# Designing a minibinder for an oxidoreductase dimerisation domain

The starting design is a 67-residue minibinder that lays its third strand alongside a strand of its target, a pyridine nucleotide-disulphide oxidoreductase dimerisation domain-containing protein from Bacilli. All structures and outcomes here are computed predictions, and none has been checked by experiment.

Target sequence: MDTLKQKQKAEGIEIVAAKFPFAANGRALSLDATDGFMKMITRKEDGLVIGAQIAGVGASDMISELSLAIEAGVTAEDIAMTIHAHPTLGEITMETAEVAIGSPIHIVK

Starting design: HHHRREIEIRIRPRRRGGDVFVVLIIVVTEIDYDPNLPEPPEFAMVERHEGSLAEVRQIARDFLAAQ

Structure prediction before any mutation:
Amino acid sequence: MDTLKQKQKAEGIEIVAAKFPFAANGRALSLDATDGFMKMITRKEDGLVIGAQIAGVGASDMISELSLAIEAGVTAEDIAMTIHAHPTLGEITMETAEVAIGSPIHIVK
Amino acid sequence: HHHRREIEIRIRPRRRGGDVFVVLIIVVTEIDYDPNLPEPPEFAMVERHEGSLAEVRQIARDFLAAQ
Repeated sequence: MDTLKQKQKAEGIEIVAAKFPFAANGRALSLDATDGFMKMITRKEDGLVIGAQIAGVGASDMISELSLAIEAGVTAEDIAMTIHAHPTLGEITMETAEVAIGSPIHIVK
Repeated sequence: HHHRREIEIRIRPRRRGGDVFVVLIIVVTEIDYDPNLPEPPEFAMVERHEGSLAEVRQIARDFLAAQ
């Protein structure tokens, strides 16, 4: 993820980086699986998802949504507007996207 | 049963017949294996980069070299 931020910055692409902790997700609390986080990288210009990192229980299952989002040209706004089942770890993806659309970052080339 | 690091890298044109290419990198690994836990913690990531064919090939090589 740090490498993605460095490469995108060197290429002159402005990004938004958003992070959401497992500890803030109710399903993670109920599973006592609160170590971890999701980081999502989107392009500031259009909100397209271009990268993600997930650390925690279920990360391999959850990354597929981000992989599909990247392949399909999905924005953080699209993800934030998508109903995710409650209570699930998958809601962390929606919650991270909500951070992305409300918390632009200042990374500039 | 096993603790694996899987890396997949795919390179393709962004549009059919175009000269801009996309590299997609996916990594999955288990952080700490414990056979007594039903669901061990994991790390997973995905990255998308664009560039000329030479540029995206270099990104893939640099990524693999850093592993």

The backbones of binder E42, A44, V46 and R48 hydrogen-bond to target G56, I54, A52 and I50, respectively. Their side chains reach toward a target helix carrying A59, S60, I63, L66 and I70, and binder R12 forms a salt bridge with target E71.

Each candidate adds substitutions to the best design so far and is compared with it. Substitutions are always in the binder, and target residues are marked as such.

## Around the paired strand

Binder E39 rests against target V57, while T29 and L37 have no lasting contact with the target. What do T29V, L37R and E39H do together?

Result: The candidate ranks higher, and all three substitutions carry forward. H39 only grazes target V57, and V29 and R37 make no regular contact, so the contacts do not explain the gain.

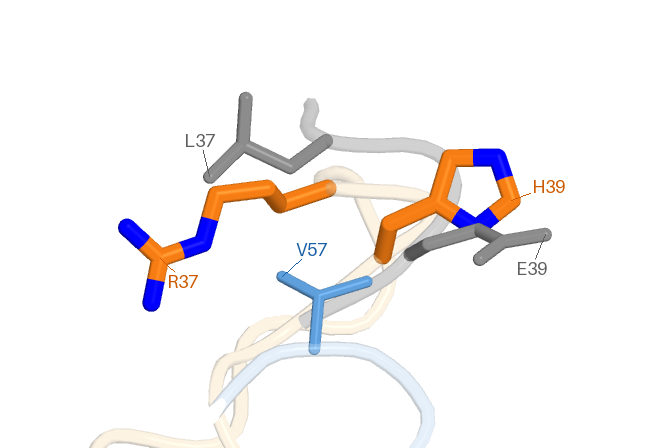
E39H and L37R near target V57, with old side chains in gray, new ones in orange and target residues in blue. The close-ups each come from a single predicted structure, whose polar contacts are dashed; the description keeps to bonds found in a majority of the models.

Binder R12 pairs its charge with target E71, and F63 lies off the interface. How does the design respond to R12Y and F63I?

Result: Computed binding goes down. Y12 hydrogen-bonds to target E71, binder I63 brushes target T3, and H49 loses its hydrogen bond to target Q8. A neutral tyrosine may be a poorer partner for glutamate, though either substitution could be responsible.

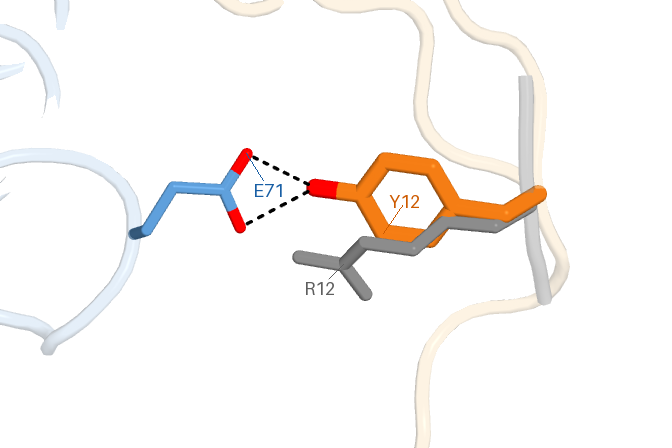
R12Y beside target E71.

E47 leans on target L4, while R48 bonds to the backbone of target I50 and touches target I70. What follows from E47P and R48M?

Result: This candidate comes out far behind, and the prediction cannot place it reliably on the target. Proline lacks a backbone NH and fits poorly within a strand, so it may disrupt the pairing, although R48M could contribute.

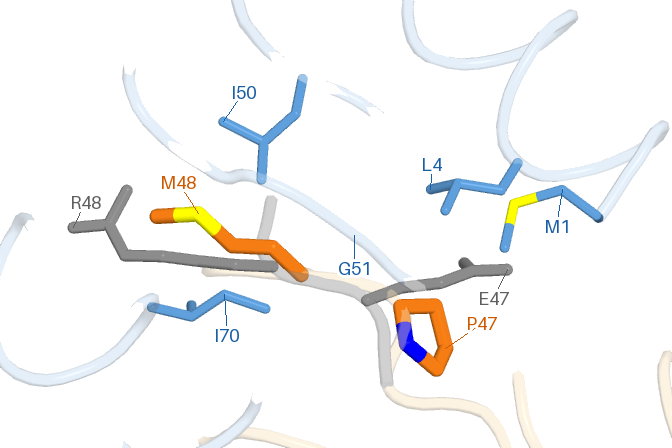
E47P and R48M with target M1, L4, I50, G51 and I70.

E42 hydrogen-bonds to the backbone of target G56, A59 and S60, and to the S60 side chain. With E47 still against target L4, what happens with E42Q and E47L?

Result: The candidate is expected to be a stronger binder and becomes the best design so far. Q42 keeps those bonds and touches target G58, while L47 lies against target L4 and Q8. Binder R14 takes over the salt bridge to target E71 from R12, and R16 bonds to that glutamate's backbone. Leucine plausibly suits its nonpolar neighbor, but its effect is not isolated.

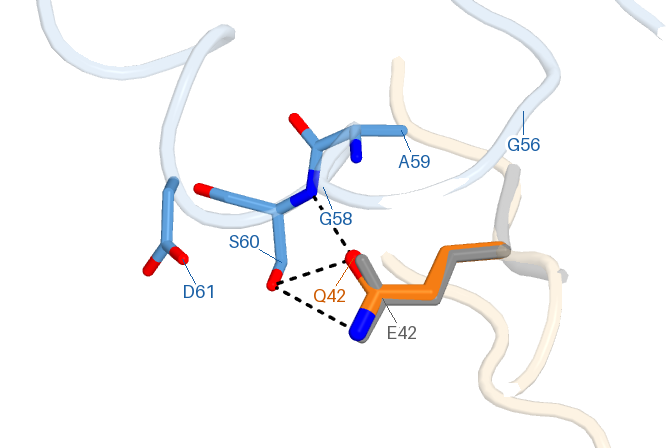
E42Q among target G56, G58, A59, S60 and D61.

## The strand's center and the contacts at either end

R16 bonds to target E71, A44 nestles against target A59 and I63, and L47 touches target L4 and Q8. Where do R16D, A44G and L47I take the design?

Result: It ranks much lower. D16 leaves the target, and R14 loses its salt bridge. G44 retains only the backbone pairing, and I47 touches only target L4. Likely costs include an acid near target E71 and the loss of alanine's close-fitting methyl group.

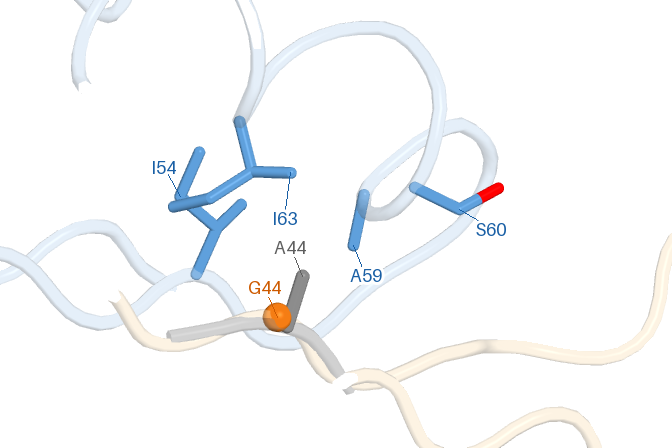
A44G with target I54, A59, S60 and I63.

R14 forms the salt bridge to target E71, and P41 skims target G56 and V57. What is the effect of R14N with P41V?

Result: Computed binding drops sharply. V41 rests on target G56, but N14 and R16 both lose hold of target E71, which R12 bridges instead. Asparagine may be too short and too neutral here, and removing proline may loosen the loop.

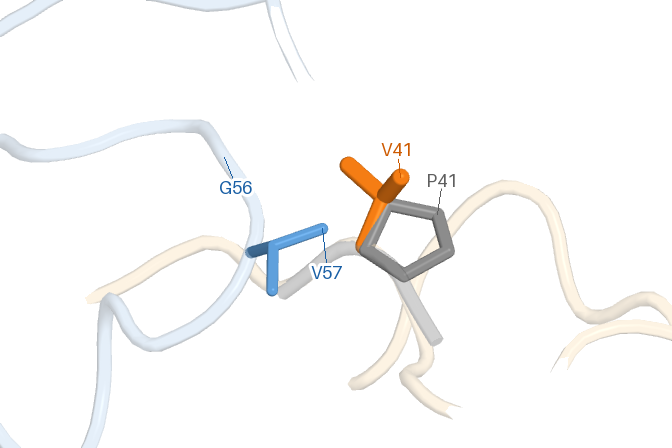
P41V beside target G56 and V57.

H39 now lies against target V57, and Q42 bonds to the start of the target helix at A59 and S60. What if H39E and Q42E restore both original glutamates?

Result: The ranking is essentially unchanged, and neither substitution is kept. E39 makes no lasting contact, while E42 adds a bond to the backbone of target G58 and P41 settles against target V57. These small changes may cancel out.

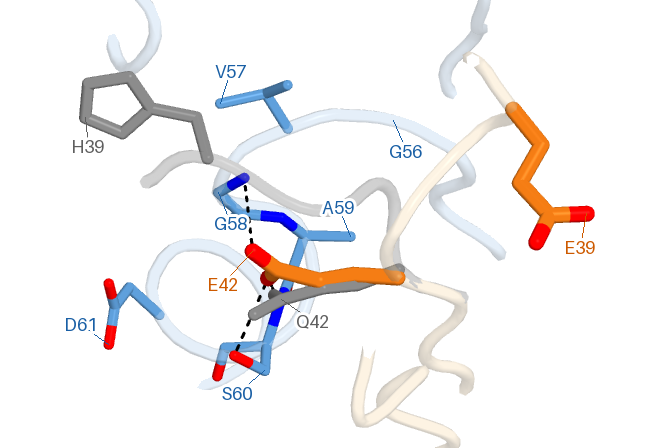
H39E and Q42E near target G56, V57, G58, A59, S60 and D61.

L47 touches target L4 and Q8. Binder R48 lies along target L48, I50 and I70, close to the like charge of target R43. How do L47Y and R48I fare?

Result: They come out behind in the prediction. Y47 adds a hydrogen bond to target Q8, and I48 keeps target I50 and I70 but loses target L48. The R14 salt bridge and R16 contacts with target E71 also go. Those losses may outweigh any relief from charge repulsion.

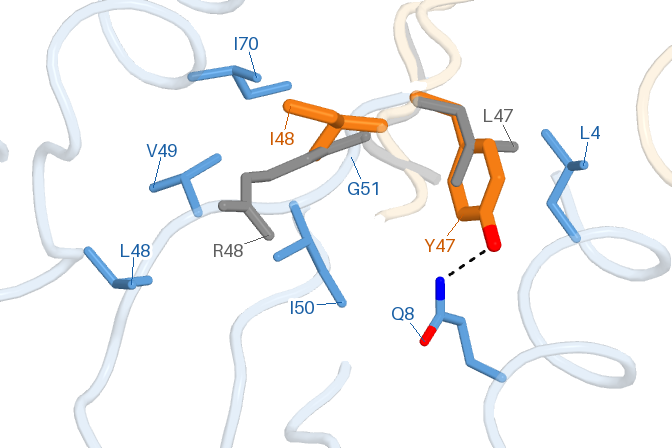
L47Y and R48I with target L4, Q8, L48, V49, I50, G51 and I70.

F21 grazes target I70, Q42 bonds to target A59 and S60, and L47 covers target L4 and Q8. What comes of F21Q, Q42S and L47S?

Result: A weaker binder is expected. Q21 has no regular contact, and S47 only brushes the target. S42 keeps backbone bonds to target G56 and S60 but loses target A59 and the S60 side chain. Serine is probably too short to do the work of either longer residue.

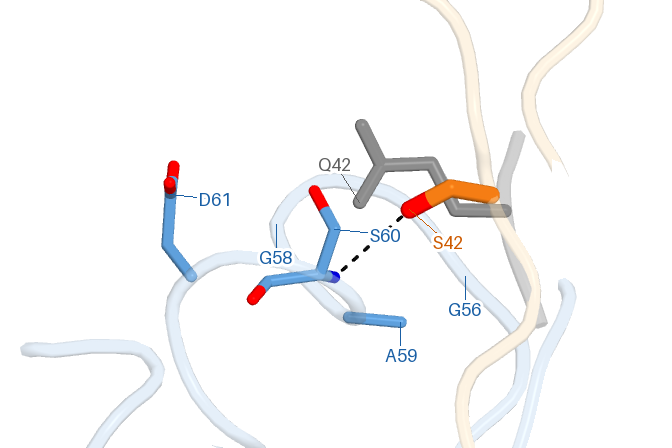
Q42S among target G56, G58, A59, S60 and D61.

A44 points its methyl group at target A59 and I63, and L47 meets target L4 and Q8. How does the pair A44S and L47M compare?

Result: The candidate ranks lower. S44 keeps its neighbors and gains a hydrogen bond to the backbone of target A59, but M47 loses target Q8 and R16 loses target E71. The new bond may not repay the cost of burying a hydroxyl group.

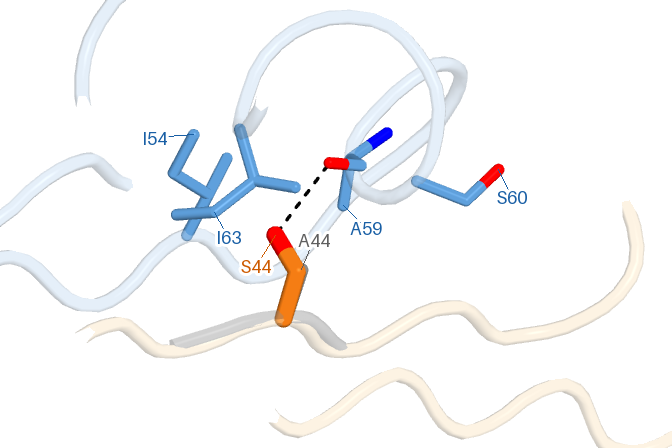
A44S with target I54, A59, S60 and I63.

## The two faces of the paired strand

Binder V27 touches target S60, F43 lies on target Q53, and E50 forms a salt bridge with target R43. What happens under V27T, F43L and E50M?

Result: Computed binding falls steeply, and the binder shifts on the target. T27 still touches target S60, L43 meets target A55 instead of Q53, and M50 makes no lasting contact. Losing both the aromatic ring and the salt bridge could explain the movement.

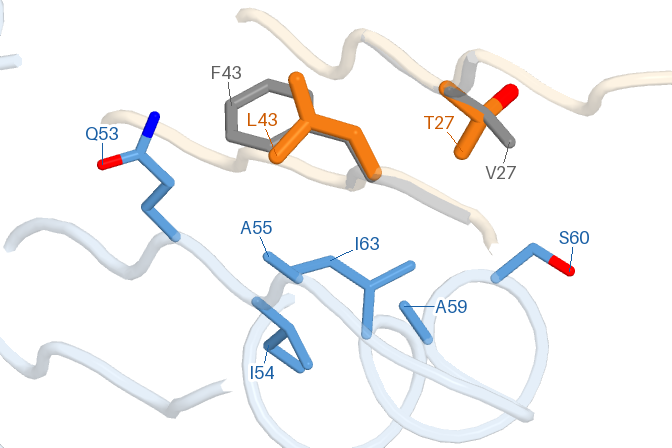
F43L and V27T with target Q53, I54, A55, A59, S60 and I63.

A44 sits against target A59 and I63, and V46 against target I63, L66 and I70. What do A44S and V46D do there?

Result: The candidate ranks far lower, with no trustworthy bound arrangement. The earlier A44S candidate still docked, which points to V46D as the likelier cause. Aspartate would bury a charge among hydrophobic side chains.

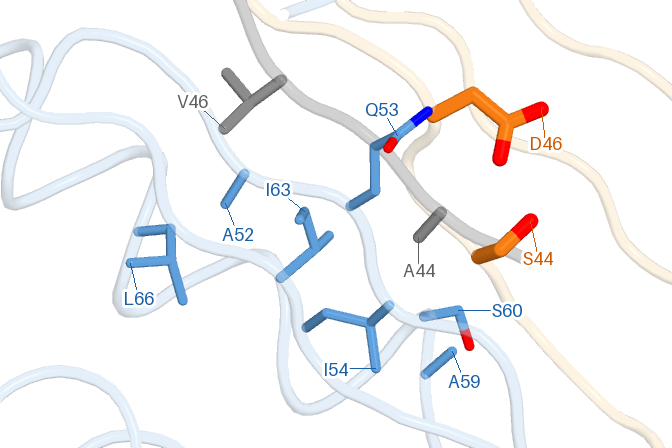
V46D and A44S, laid onto the earlier design's pose, with target A52, Q53, I54, A59, S60, I63 and L66.

Q42 bonds to target A59 and S60, while R48 stretches across target L48, I50 and I70. What is the outcome of Q42R with R48L?

Result: A much weaker binder is predicted. R42 keeps only its backbone pairing with target G56. Binder L48 still touches target I50 and I70, but R16 loses target E71. The start of a helix exposes NH groups that need an acceptor, which arginine's side chain cannot supply, so R42 is a plausible source of the loss.

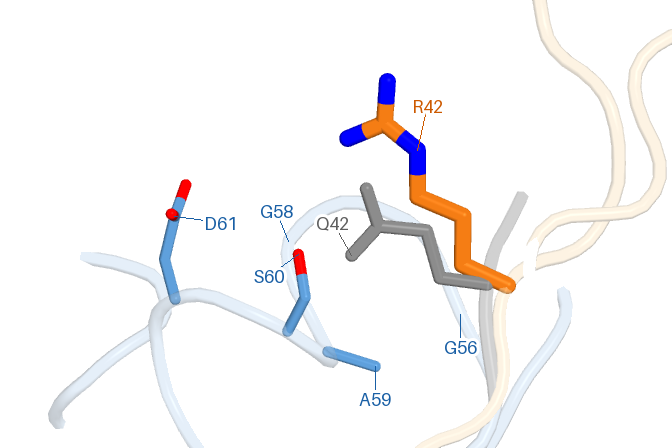
Q42R among target G56, G58, A59, S60 and D61.

R16 bonds to the backbone of target E71, and F43 covers target Q53. How does the design take R16W and F43L?

Result: It comes out behind. W16 merely brushes target E71, L43 touches target Q53 and A55, and L47 loses target Q8. The missing arginine bond may matter, as may exchanging a flat ring for a branched side chain.

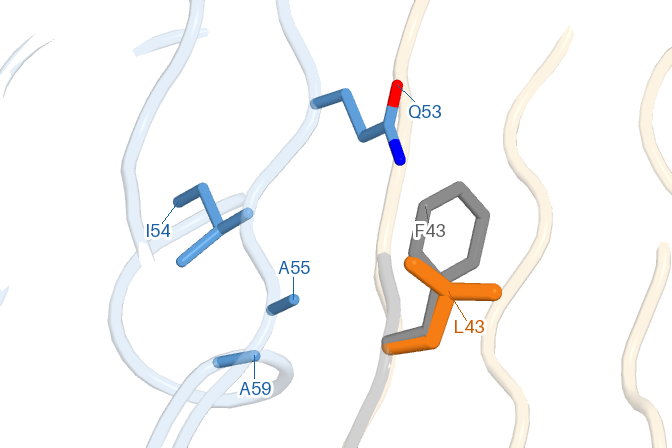
F43L with target Q53, I54, A55 and A59.

## The start of the target helix and the neighboring strands

Binder E8 has no regular target contact, and Q42 bonds to target G56, A59 and S60. What do E8T and Q42E bring?

Result: Computed binding goes up, and both substitutions carry forward. E42 keeps the same hydrogen bonds, and T8 stays off the target. A negative charge suits the start of a helix, and threonine generally favors strands. However, Q42E gave no gain alongside H39E, so the credit remains uncertain.

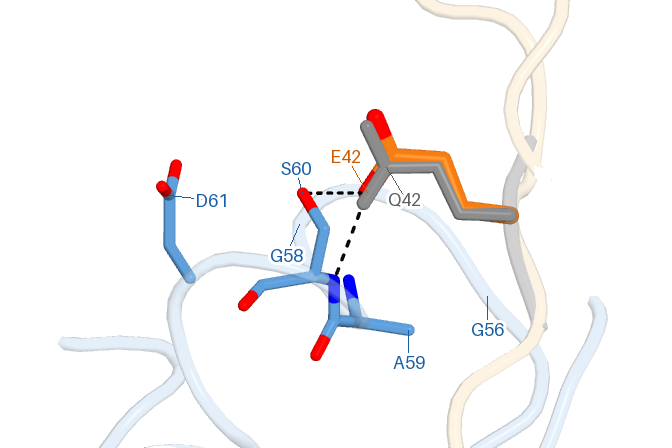
Q42E among target G56, G58, A59, S60 and D61.

H39 rests on target V57, and A44 fits against target A59 and I63. What changes with H39Y and A44I?

Result: The candidate falls far behind in the prediction. Y39 keeps target V57 and I44 additionally touches target S60, but V27 loses target S60, P41 loses target G56, and V46 loses target L66. Isoleucine may be bulky enough to wedge the surfaces apart.

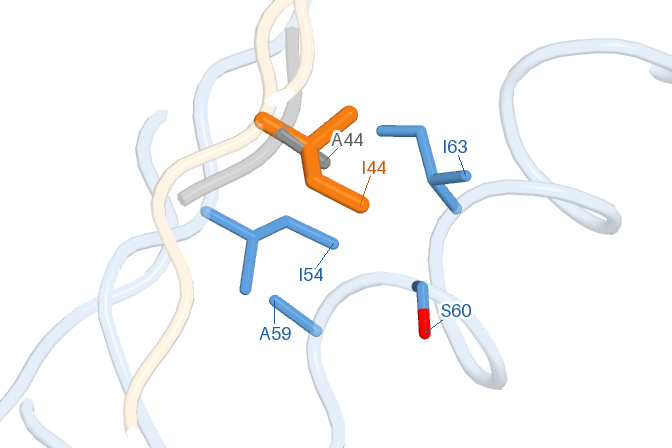
A44I with target I54, A59, S60 and I63.

I25 lightly touches target S67, and F43 lies across target Q53. How do I25L and F43N affect the ranking?

Result: The design ranks much lower. L25 makes no lasting contact, N43 hydrogen-bonds to target Q53, and R16 loses its bond to target E71. As with leucine at position 43, the replacement may lack the broad surface of phenylalanine, although no candidate changes that position alone.

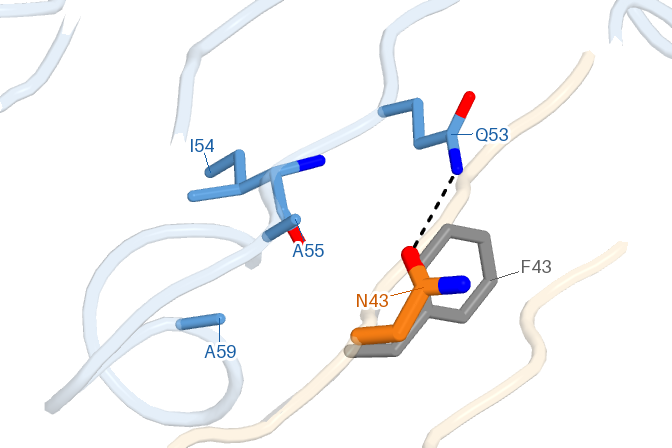
F43N with target Q53, I54, A55 and A59.

R14 bridges to target E71, and V29 just reaches target S60. What does R14V do in combination with V29K?

Result: Computed binding goes down by a wide margin. V14 has no regular contact, K29 still only grazes target S60, and R16 loses its bond to target E71. Together with the R14N candidate, this suggests that position 14 benefits from a long, positive side chain.

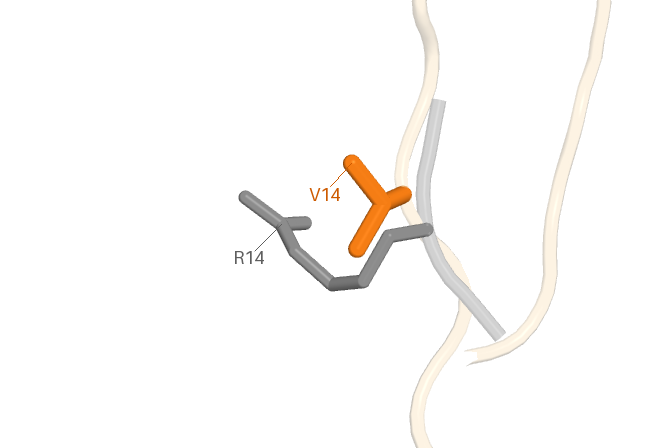
R14V, with the old binder laid onto the new pose and no target residue near enough to draw.

P41 touches target G56, A44 meets target A59 and I63, and H49 both touches and hydrogen-bonds to target E11. What follows from P41Y, A44P and H49S?

Result: The candidate is expected to be a far weaker binder. Y41 gains bonds to the backbone of target D35 and G36, P44 presses against target I54, A59, S60 and I63, and S49 keeps only the hydrogen bond. R16 again loses its bond to target E71. Proline may distort the paired strand despite the added contacts.

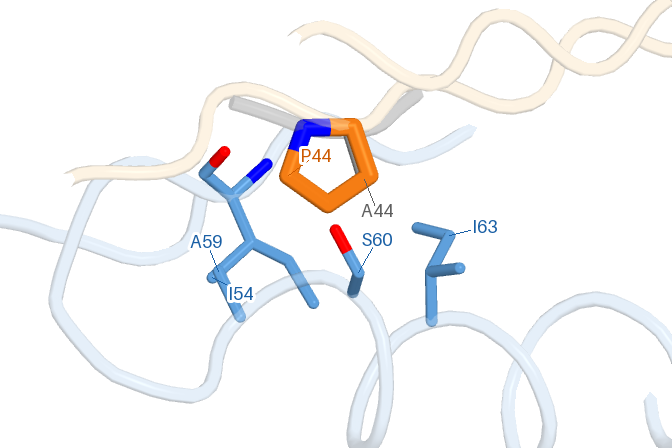
A44P with target I54, A59, S60 and I63.

## The whole interface

The best design overall is the one from the E8T and Q42E candidate. It differs from the start by E8T, T29V, L37R, E39H and E47L, with position 42 back at glutamate. It ranks far higher than the starting design, and its interface is predicted with confidence.

Final design: HHHRREITIRIRPRRRGGDVFVVLIIVVVEIDYDPNRPHPPEFAMVLRHEGSLAEVRQIARDFLAAQ

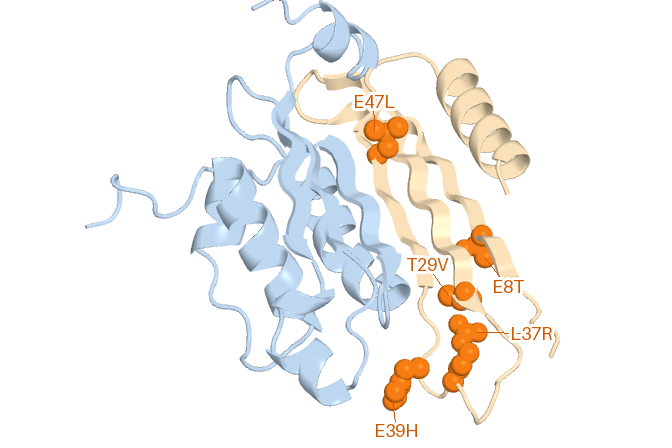
The final complex, with the target in pale blue, the binder in pale orange and side chains that differ from the start as orange spheres.

The predictions favor a binder whose positions 42, 44, 46 and 48 pair backbone to backbone with target G56, I54, A52 and I50. Position 42 is best served by glutamate or glutamine, which can accept hydrogen bonds from target A59 and S60. Position 44 favors small, nonpolar alanine, and position 46 a hydrophobic residue such as valine against target I63, L66 and I70. At position 48, arginine's long side chain appears useful despite nearby target R43.

Around this strand, the favored designs keep F43 on target Q53, leucine at position 47, arginines at 14 and 16 for target E71, and E50 for target R43. Because substitutions always came in groups, these preferences are inferences. The predictions argue against proline in the paired strand, a charge at 46, a smaller, bulkier or polar residue at 44, serine or arginine at 42, and trading away the arginines beside target E71.